# Side-chain changes in a helical minibinder against a DUF1064 domain-containing protein

Target, a DUF1064 domain-containing protein: MKRSKYGNVPTIGADGVRFASKAEAKRDAELLLLGRANKIHGIQRQPKFDLRVNGRLICRYVGDWSYRDGPAREHNSPLVVEDCKGVQTPAFKIKWALAKALYPAIEWRLTAAGGGYRVAA

Starting binder, 63 residues: DEDVEAQQDAFLDRQADVFRRALARVRAGEITIEELFEQAKQNMSPSDRRQFEAFQRAFQSQQ

Computed backbone of the complex, before any changes:
């Protein structure tokens, strides 16, 4: 495992998956625990969304996770898309705002950057 | 810190609401998406603007 001496240190998660930061690895482990406790289900990593306005593709948004916020037997659990963003660049802010505007039925959650461990309910 | 986190959340909510209203104008044909991006840049530092312009180039190359 070769790593740069600068910036984020890639981190191996509970199931051997690589993450760009310790905050992402910690949140992934928390989500896996919530899934095992049947509080959420259908966890996916790196979900992708085409953001289109008037038929034009503006950009693609890639979240960190998506999951259904409820037990596995619940058919209408809300879809959550979560991003663990430490630095919120102008490009990220625009993509986030677009995603929220284009997919209002999705619950969009942003993990707090300062502590690196803000937990969505 | 809770105060910092709450301030960040409030800022993002205000930006999302402003952007959502501007996007509605784009959808209605009142302004173009390009005009929306130029308006967004008016509130950016020079450094943030340079980063945003890299995003604009990626968008334009996909057209």
């Amino acid at each position: 495992m070769k790593r740069s001496k600068y910036g984020n240190v890639p981190t191996i998660g509970a199931d051997g998956v690589r993450f760009a930061s310790k905050a992402e690895a910690k949140r992934d482990a928390e989500l896996l625990l919530l899934g095992r406790a049947n509080k959420i289900h259908g966890i996916q990593r790196q979900p992708k969304f085409d953001l289109r306005v008037n038929g034009r593709l503006i950009c693609r948004y890639v979240g960190d996770w998506s999951y259904r916020d409820g037990p596995a037997r619940e058919h209408n659990s809300p879809l959550v898309v979560e991003d663990c963003k430490g630095v919120q660049t102008p490009a990220f802010k625009i993509k986030w705002a677009l995603a929220k505007a284009l997919y209002p039925a999705i619950e969009w959650r942003l993990t707090a950057a300062g502590g690196g461990y803000r937990v969505a309910a | 810190d809770e105060d910092v986190e709450a301030q960040q959340d409030a800022f993002l909510d205000r930006q999302a609401d402003v952007f959502r209203r501007a996007l509605a104008r784009v959808r209605a044909g009142e302004i173009t998406i390009e005009e929306l991006f130029e308006q967004a840049k008016q509130n950016m530092s020079p450094s943030d603007r340079r980063q945003f312009e890299a995003f604009q180039r990626a968008f334009q190359s996909q057209q």

The site combines a target helix running from Pro90 to Leu102 with a strand region around Val53, Asn54, Arg56 and Ile58. It mixes nonpolar side chains with positively charged ones such as Lys93 and Lys100, and the binder approaches it with three helices.

All structures and binding effects described here are computed, and none is measured. Each round changes several binder residues together and compares the result with the baseline, the best design so far.

## Round 1: glutamine 8 to lysine, aspartate 13 to asparagine

The pair is predicted to be harmless, and the starting design remains the baseline. Position 8, in the binder's first helix, has no stable contact either way. Neutral Asn13 gives up the salt bridge to the target's Lys100, and the binder's Phe11 stops resting on the target's Lys93. Neither contact seems essential here.

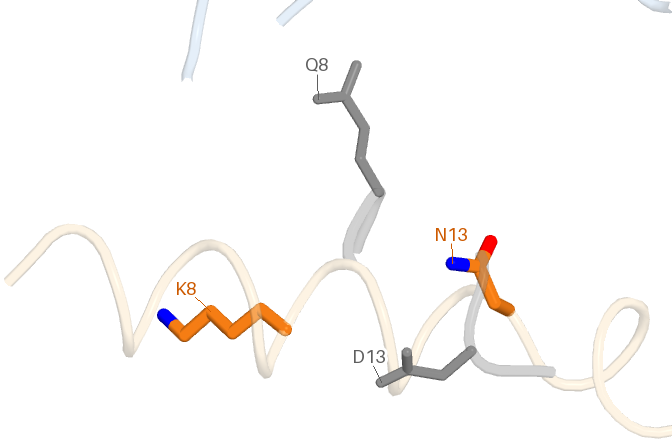
Glutamine 8 to lysine and aspartate 13 to asparagine, with the old binder overlaid on the new pose, old side chains gray, new ones orange and no target residue (otherwise blue) near enough to draw. Only one of the repeated predictions is pictured each time, with dashes for its possible hydrogen bonds; only those that persist from model to model count as bonds in the text.

## Round 2: glutamate 5 to phenylalanine, glutamine 8 to histidine, valine 26 to isoleucine

Computed binding goes down, and the variant has no reliable pose. In the baseline, Glu5 lies against the target's Arg118 and Gln8 is free. Val26 sits on the target's Val53 and hydrogen-bonds through the backbone to its Asn54. Losing an acid beside arginine could matter, as could extra bulk at 26.

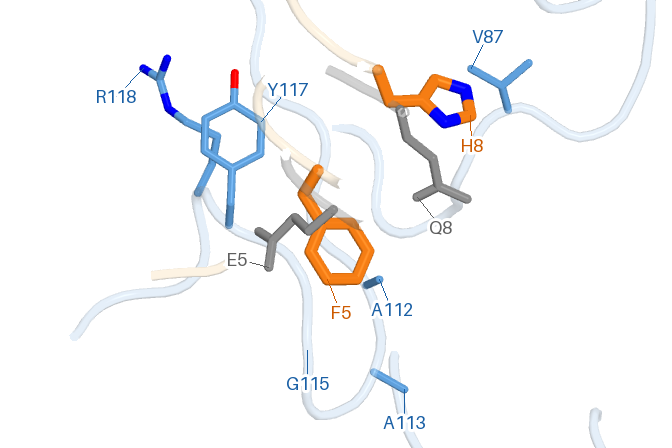
Glutamate 5 to phenylalanine and glutamine 8 to histidine, with target residues including Val87, Tyr117 and Arg118.

## Round 3: isoleucine 33 to lysine, glutamine 62 to phenylalanine

These changes are predicted to impair binding, leaving the binder's placement uncertain. Ile33, in the second helix, normally meets the target's Ile58, while Gln62, in the third, only grazes its Leu57 and Ile58. Lysine would replace a nonpolar contact with a positive charge near the target's Arg56, a plausible source of trouble.

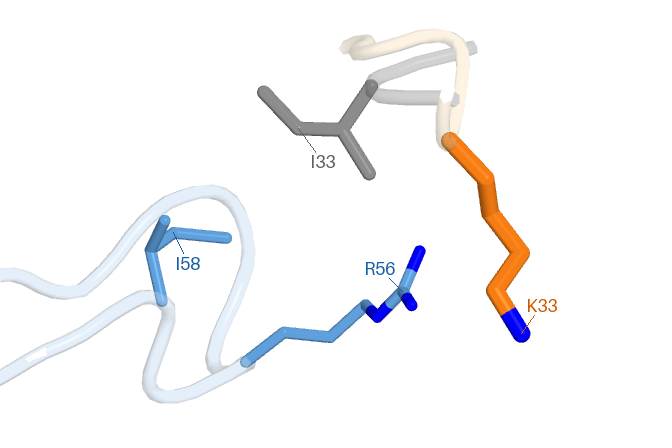
Isoleucine 33 to lysine, overlaid on the baseline pose, with the target's Arg56 and Ile58.

## Round 4: aspartate 13 to glutamate, arginine 27 to leucine, isoleucine 33 to valine

The modelled interface deteriorates, and no dependable pose emerges. Glu13 keeps the charge that pairs with the target's Lys100, and Arg27 only brushes the target's Asn54 and Leu102 to begin with. Valine may be too short to cover the target's Ile58, but the contacts offer no clear explanation.

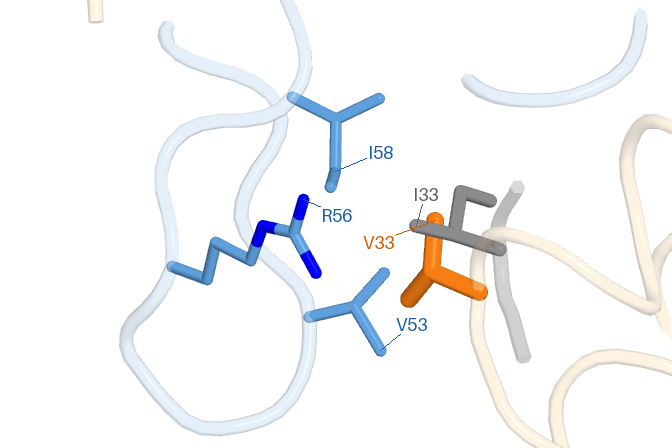
Isoleucine 33 to valine beside the target's Val53, Arg56 and Ile58.

## Round 5: phenylalanine 19 to tyrosine, methionine 44 to tyrosine, phenylalanine 55 to arginine

This set is predicted to be harmful, with no trustworthy placement. In the baseline, Phe19 covers the target's Ile94, Ala97 and Leu98, and Phe55 covers its Cys59, Ile94 and Lys95. The binder's loop residue Met44 has no lasting contact. Putting a hydroxyl and a charge onto largely nonpolar surface probably costs more than it returns.

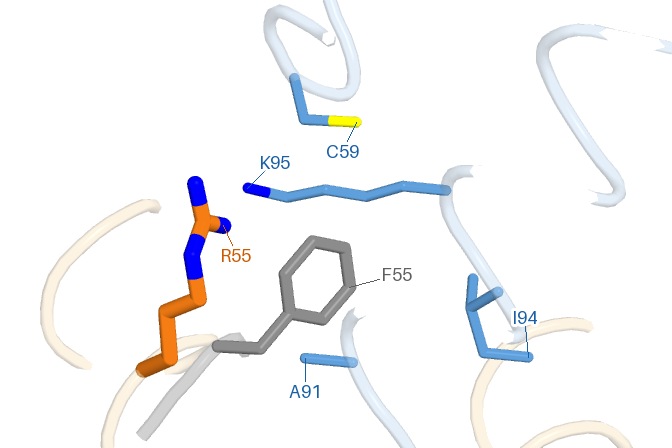
Phenylalanine 55 to arginine, overlaid on the baseline pose, with the target's Cys59, Ala91, Ile94 and Lys95.

## Round 6: valine 26 to threonine, glutamine 63 to tryptophan

Computed binding falls, and the pose is unresolved. Threonine has valine's shape but would present a hydroxyl near the target's Val53. Tryptophan removes the amide of the binder's terminal Gln63, which hydrogen-bonds to the backbone of the target's Leu57. Either could contribute.

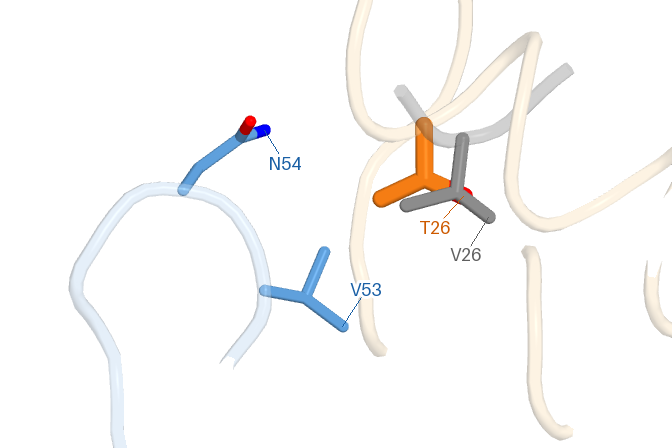
Valine 26 to threonine next to the target's Val53 and Asn54.

## Round 7: phenylalanine 19 to methionine, phenylalanine 59 to tyrosine, glutamine 62 to arginine

The modelled interface improves greatly, and this design becomes the baseline. Met19 covers the same target residues as the ring it replaces, Ile94, Ala97 and Leu98, and its flexible chain may fit them more easily. Tyr59 keeps the contact with the target's Ile58.

The new interaction comes from Arg62, which hydrogen-bonds to the backbone of that same Ile58, where glutamine made only a glancing contact. Arginine's reach suits this role, though the three changes share the credit.

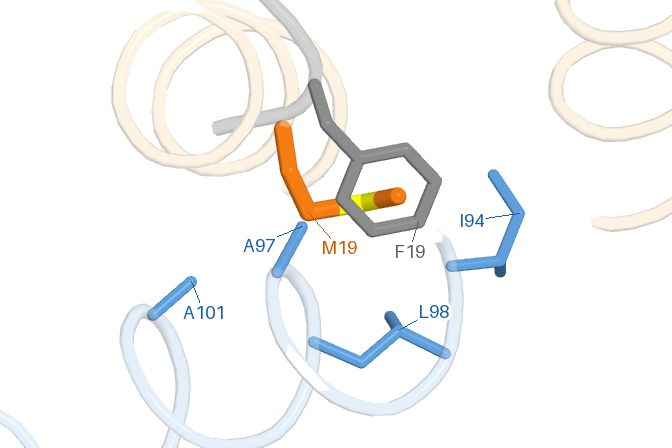
Phenylalanine 19 to methionine against the target's Ile94, Ala97, Leu98 and Ala101.

## Round 8: glutamine 15 to glutamate, arginine 20 to aspartate, valine 26 to phenylalanine

The combination is predicted to be very damaging and yields no credible pose. In the baseline, Gln15 skims the target's Lys93 and Ala97, and Arg20 skims its Ala101. Val26 is close enough for a backbone hydrogen bond to the target's Asn54, so a ring there might force the chains apart. The new acids may also contribute.

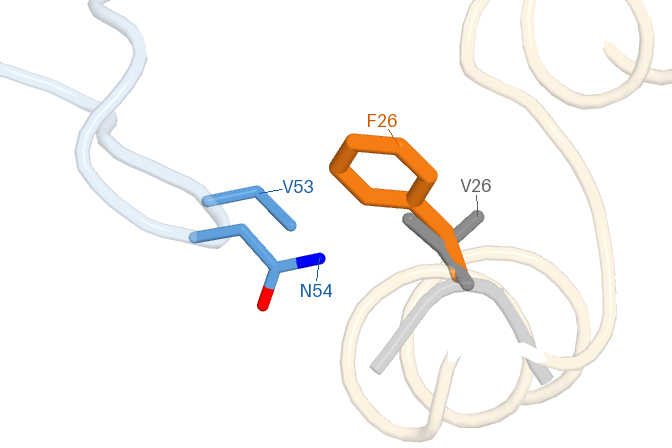
Valine 26 to phenylalanine, overlaid on the baseline pose, with the target's Val53 and Asn54.

## Round 9: valine 26 to tryptophan, alanine 40 to valine

Computed binding drops sharply, and the binder cannot be placed with confidence. Both changes add volume, one at the backbone bond to the target's Asn54 and the other where the second helix just reaches its Ile94. Crowding is a reasonable guess.

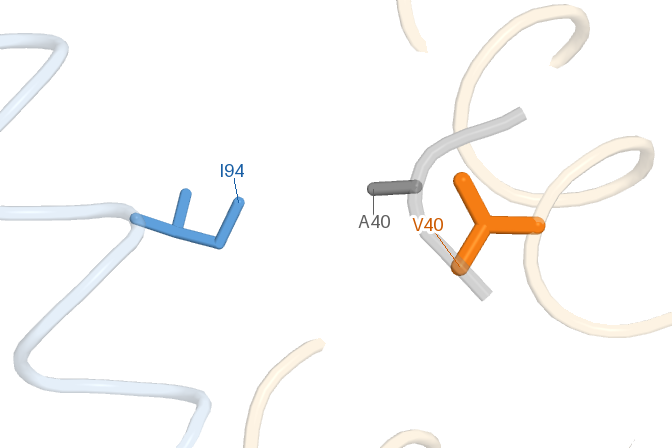
Alanine 40 to valine, overlaid on the baseline pose, with the target's Ile94.

## Round 10: leucine 12 to glutamate, arginine 20 to glutamate, aspartate 48 to threonine

These changes are predicted to impair binding severely, with no settled pose. Leu12 normally lies on the target's Trp96 and Leu110, poor partners for a carboxylate. Arg20 has only a marginal contact with the target's Ala101, while Asp48 rests on its Pro90. Losing the nonpolar contact at 12 is the most obvious suspect.

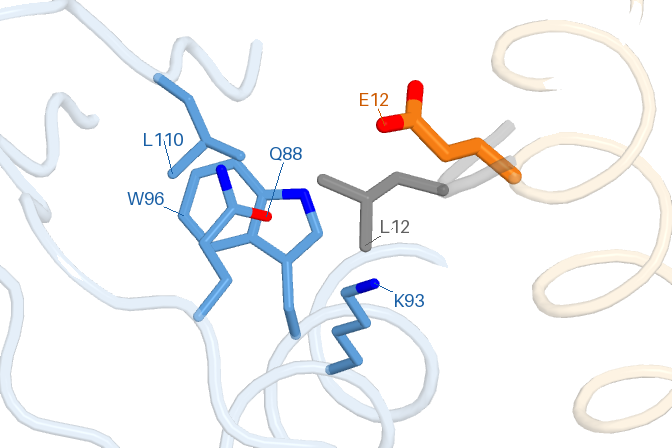
Leucine 12 to glutamate among the target's Gln88, Lys93, Trp96 and Leu110.

## Round 11: arginine 27 to asparagine, methionine 44 to valine, arginine 62 to valine

The modelled interface deteriorates substantially. Asn27 gains a hydrogen bond to the target's Asn54, and Val44 keeps the contact Met44 now has with its Pro90. Val62, however, cannot replace arginine's bond to the target's Ile58 backbone and only brushes its Leu57. This fits a useful role for Arg62 without isolating it.

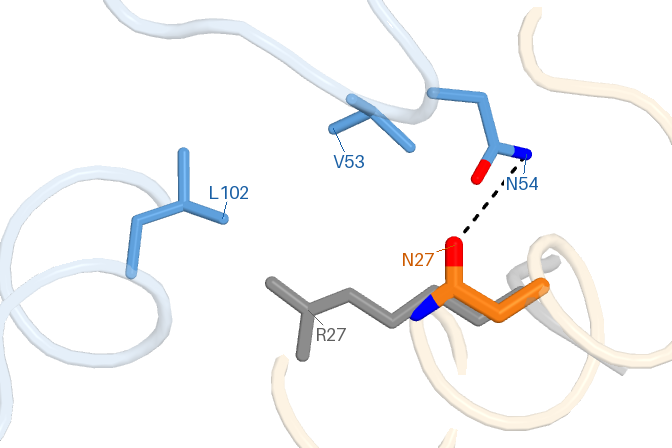
Arginine 27 to asparagine near the target's Val53, Asn54 and Leu102.

## Round 12: arginine 20 to glutamate, leucine 23 to phenylalanine

The pair is predicted to be harmful. Glu20 reaches the target's Ala97 and forms a salt bridge with its Lys100, but the binder's Asp13 and Ala16 lose that lysine.

Leu23 spans the target's Val53, Leu98 and Leu102, whereas Phe23 moves toward its Ile94 and Ala97, keeping Leu98. The binder's Leu12 also leaves the target's Trp96. The first helix seems to shift, at a cost that a new contact between the binder's Gln51 and the target's Thr89 does not repay.

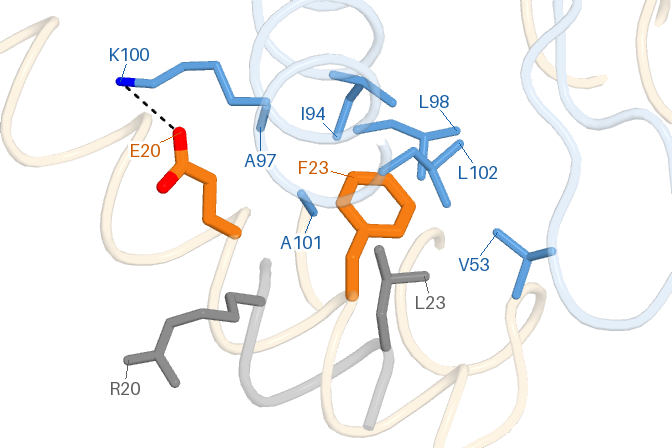
Leucine 23 to phenylalanine and arginine 20 to glutamate, with target residues including Val53, Leu98, Lys100 and Leu102.

## Round 13: leucine 23 to serine, glutamine 51 to arginine

Computed binding goes down steeply, and no convincing pose remains. Small, polar serine would leave the patch formed by the target's Val53, Leu98 and Leu102 poorly covered. Arginine also adds charge where the third helix meets the target's Pro90.

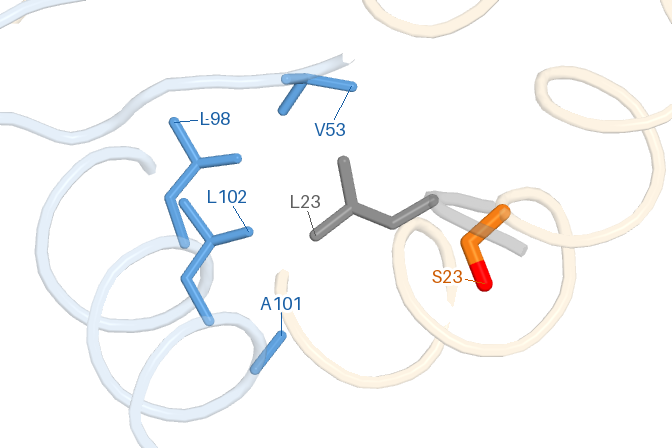
Leucine 23 to serine, overlaid on the baseline pose, with the target's Val53, Leu98, Ala101 and Leu102.

## Round 14: phenylalanine 11 to serine, glutamine 15 to isoleucine, leucine 36 to methionine

This trio is predicted to be advantageous and is carried forward as the baseline. Phe11 has no stable contact in the preceding design, while Ser11 hydrogen-bonds to the target's Lys93. Ile15 turns a faint contact with that lysine into proper packing. The pairing makes chemical sense, since lysine has a polar tip and a hydrocarbon stem. Met36 just reaches the target's Leu98.

The binder's Ala16, Leu23 and Val26 gain contacts with the target's Ala97, Ala101 and Val53, respectively. The gain comes despite Asp13 losing its salt bridge and Phe55 leaving the target's Ala91 and Lys95.

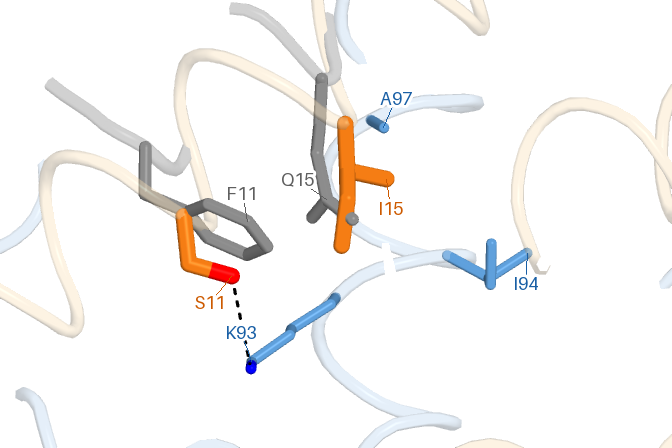
Glutamine 15 to isoleucine and phenylalanine 11 to serine, with the target's Lys93, Ile94 and Ala97.

## Round 15: valine 26 to asparagine, glutamine 51 to tryptophan

Together these are predicted to impair binding. Asn26 hydrogen-bonds to the target's Asn54 but gives up valine's packing on its Val53. Trp51 extends from the target's Pro90 to its Ala91, and the binder's Phe55 picks up the target's Ile58. That added coverage may not make up for the loss at 26.

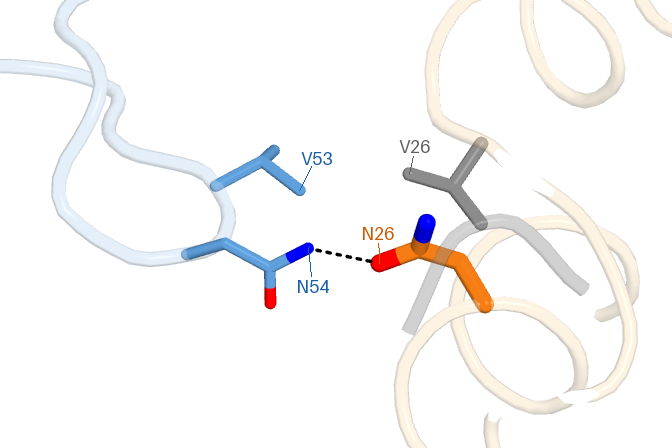
Valine 26 to asparagine beside the target's Val53 and Asn54.

## Round 16: aspartate 13 to methionine, methionine 19 to glycine, glutamine 63 to leucine

The set is predicted to be highly damaging, and its pose is undetermined. Asp13 has no regular partner by now, but glycine strips away the side chain covering the target's Ile94, Ala97 and Leu98, and may also loosen the first helix. Leucine cannot reproduce Gln63's current hydrogen bond to the target's Arg56.

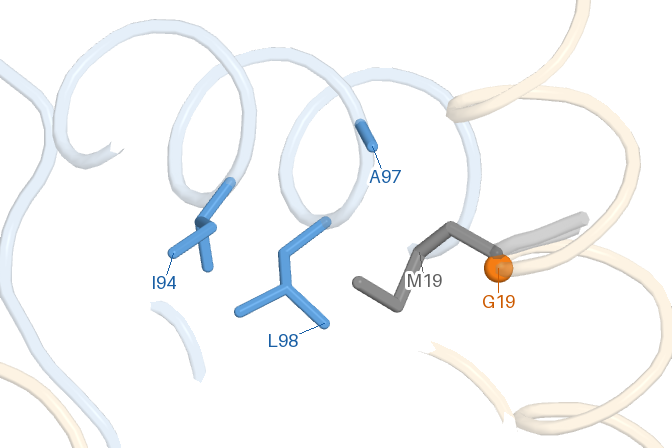
Methionine 19 to glycine facing the target's Ile94, Ala97 and Leu98.

## Round 17: glutamine 8 to leucine, glutamine 51 to arginine

Computed binding goes down. Locally little changes: position 8 still grazes the target's Gln88, and position 51 still rests on its Pro90. Elsewhere, the binder's Phe55 regains the target's Lys95, but Ile33 loses the target's Val53 and Asp48 loses a salt bridge to its Lys93. The cost may therefore be indirect.

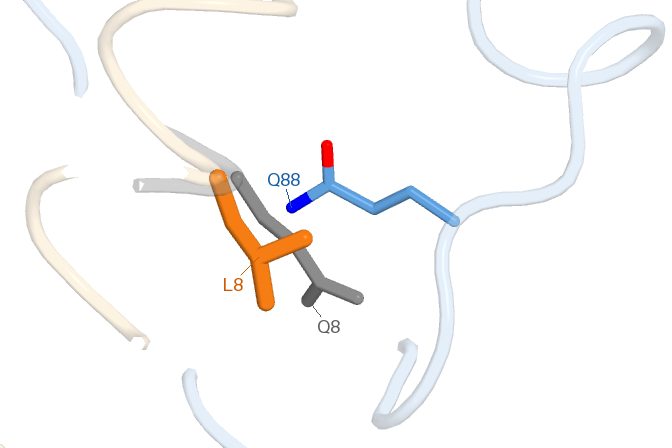
Glutamine 8 to leucine near the target's Gln88.

## Round 18: leucine 12 to phenylalanine, alanine 16 to aspartate

The pair is predicted to be helpful and becomes the new baseline. Leu12 meets the target's Lys93 and Trp96, and the larger Phe12 adds its Phe92 and Leu110, apparently filling a partly aromatic patch. Asp16 trades alanine's contact with the target's Ala97 for a salt bridge to its Lys100.

The binder's Met36, Phe52 and Phe55 settle onto the target's Leu98, Pro90 and Ala91, respectively. Meanwhile Ile33 leaves the target's Val53, Phe37 leaves its Ile58, and Asp48 loses its salt bridge, so those contacts seem negotiable.

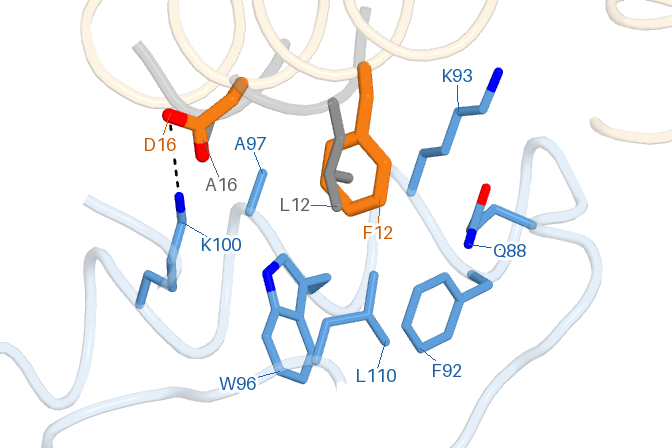
Leucine 12 to phenylalanine and alanine 16 to aspartate, with target residues including Phe92, Trp96, Lys100 and Leu110.

## Round 19: glutamine 8 to aspartate, leucine 23 to valine, arginine 27 to asparagine

The modelled interface deteriorates badly, so the baseline stands. Asp8 gains a salt bridge to the target's Lys93, and Asn27 stays marginal, as arginine was. Val23 keeps the target's Ala101 but loses its Val53, Leu98 and Leu102.

The binder's Met19 and Met36 also lose the target's Ile94 and Leu98, and Val26 loses its backbone bond. Shortening residue 23 probably unsettles this whole region, outweighing new contacts by the binder's Asp16, Phe37 and Tyr59.

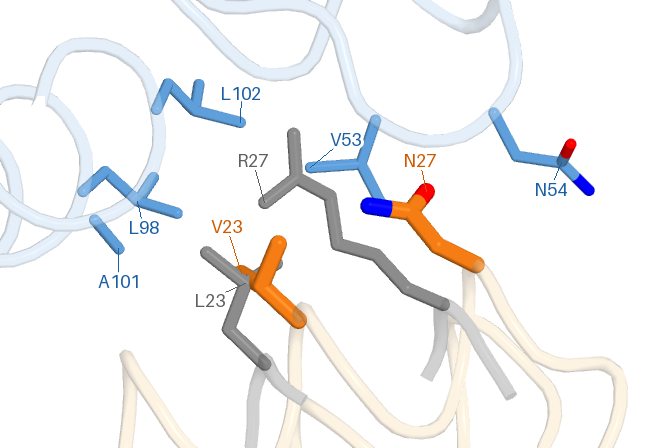
Leucine 23 to valine and arginine 27 to asparagine, with the target's Val53, Asn54, Leu98, Ala101 and Leu102.

## The final design and what this target wants

The best design carries the changes from rounds 7, 14 and 18. It is predicted to bind far better than the start, and its modelled interface is a confident one.

Final binder: DEDVEAQQDASFDRIDDVMRRALARVRAGEITIEEMFEQAKQNMSPSDRRQFEAFQRAYQSRQ

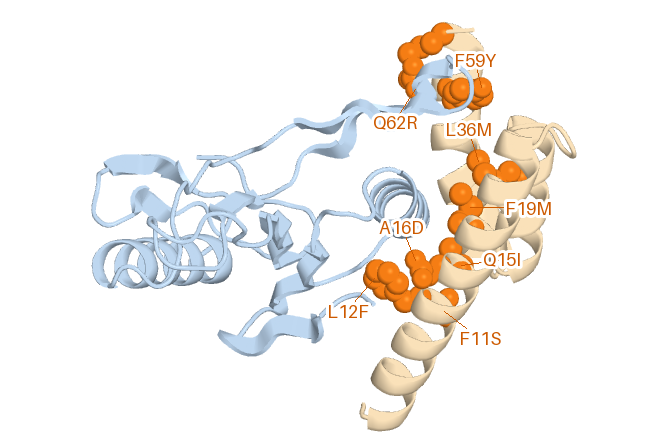
The final complex, with the target pale blue, the binder pale orange and side chains that differ from the start as orange spheres.

Because changes always come in groups, individual preferences are inferences. The predictions favor a nonpolar stripe along the binder's first helix: aromatic Phe12 against the target's Phe92 and Trp96, flexible Met19 over its Ile94 and Leu98, Leu23 between its Val53 and Leu102, and compact Val26 beside its Val53 and Asn54. Alongside that stripe, Ser11 and Ile15 engage the target's Lys93, and acidic Asp16 pairs with its Lys100.

Elsewhere in the binder, the favored design has Met36 on the target's Leu98, Met44 and Phe52 over its Pro90 and Ile94, and Phe55 and Tyr59 on its Ile58. Long, polar Arg62 bonds to the backbone of that strand.

The predictions argue against charge at binder positions 12, 33 and 55, against emptying position 19, and against replacing Leu23 or Val26, since every variant that alters either fares worse. They also discourage trading nonpolar packing for an extra salt bridge or hydrogen bond.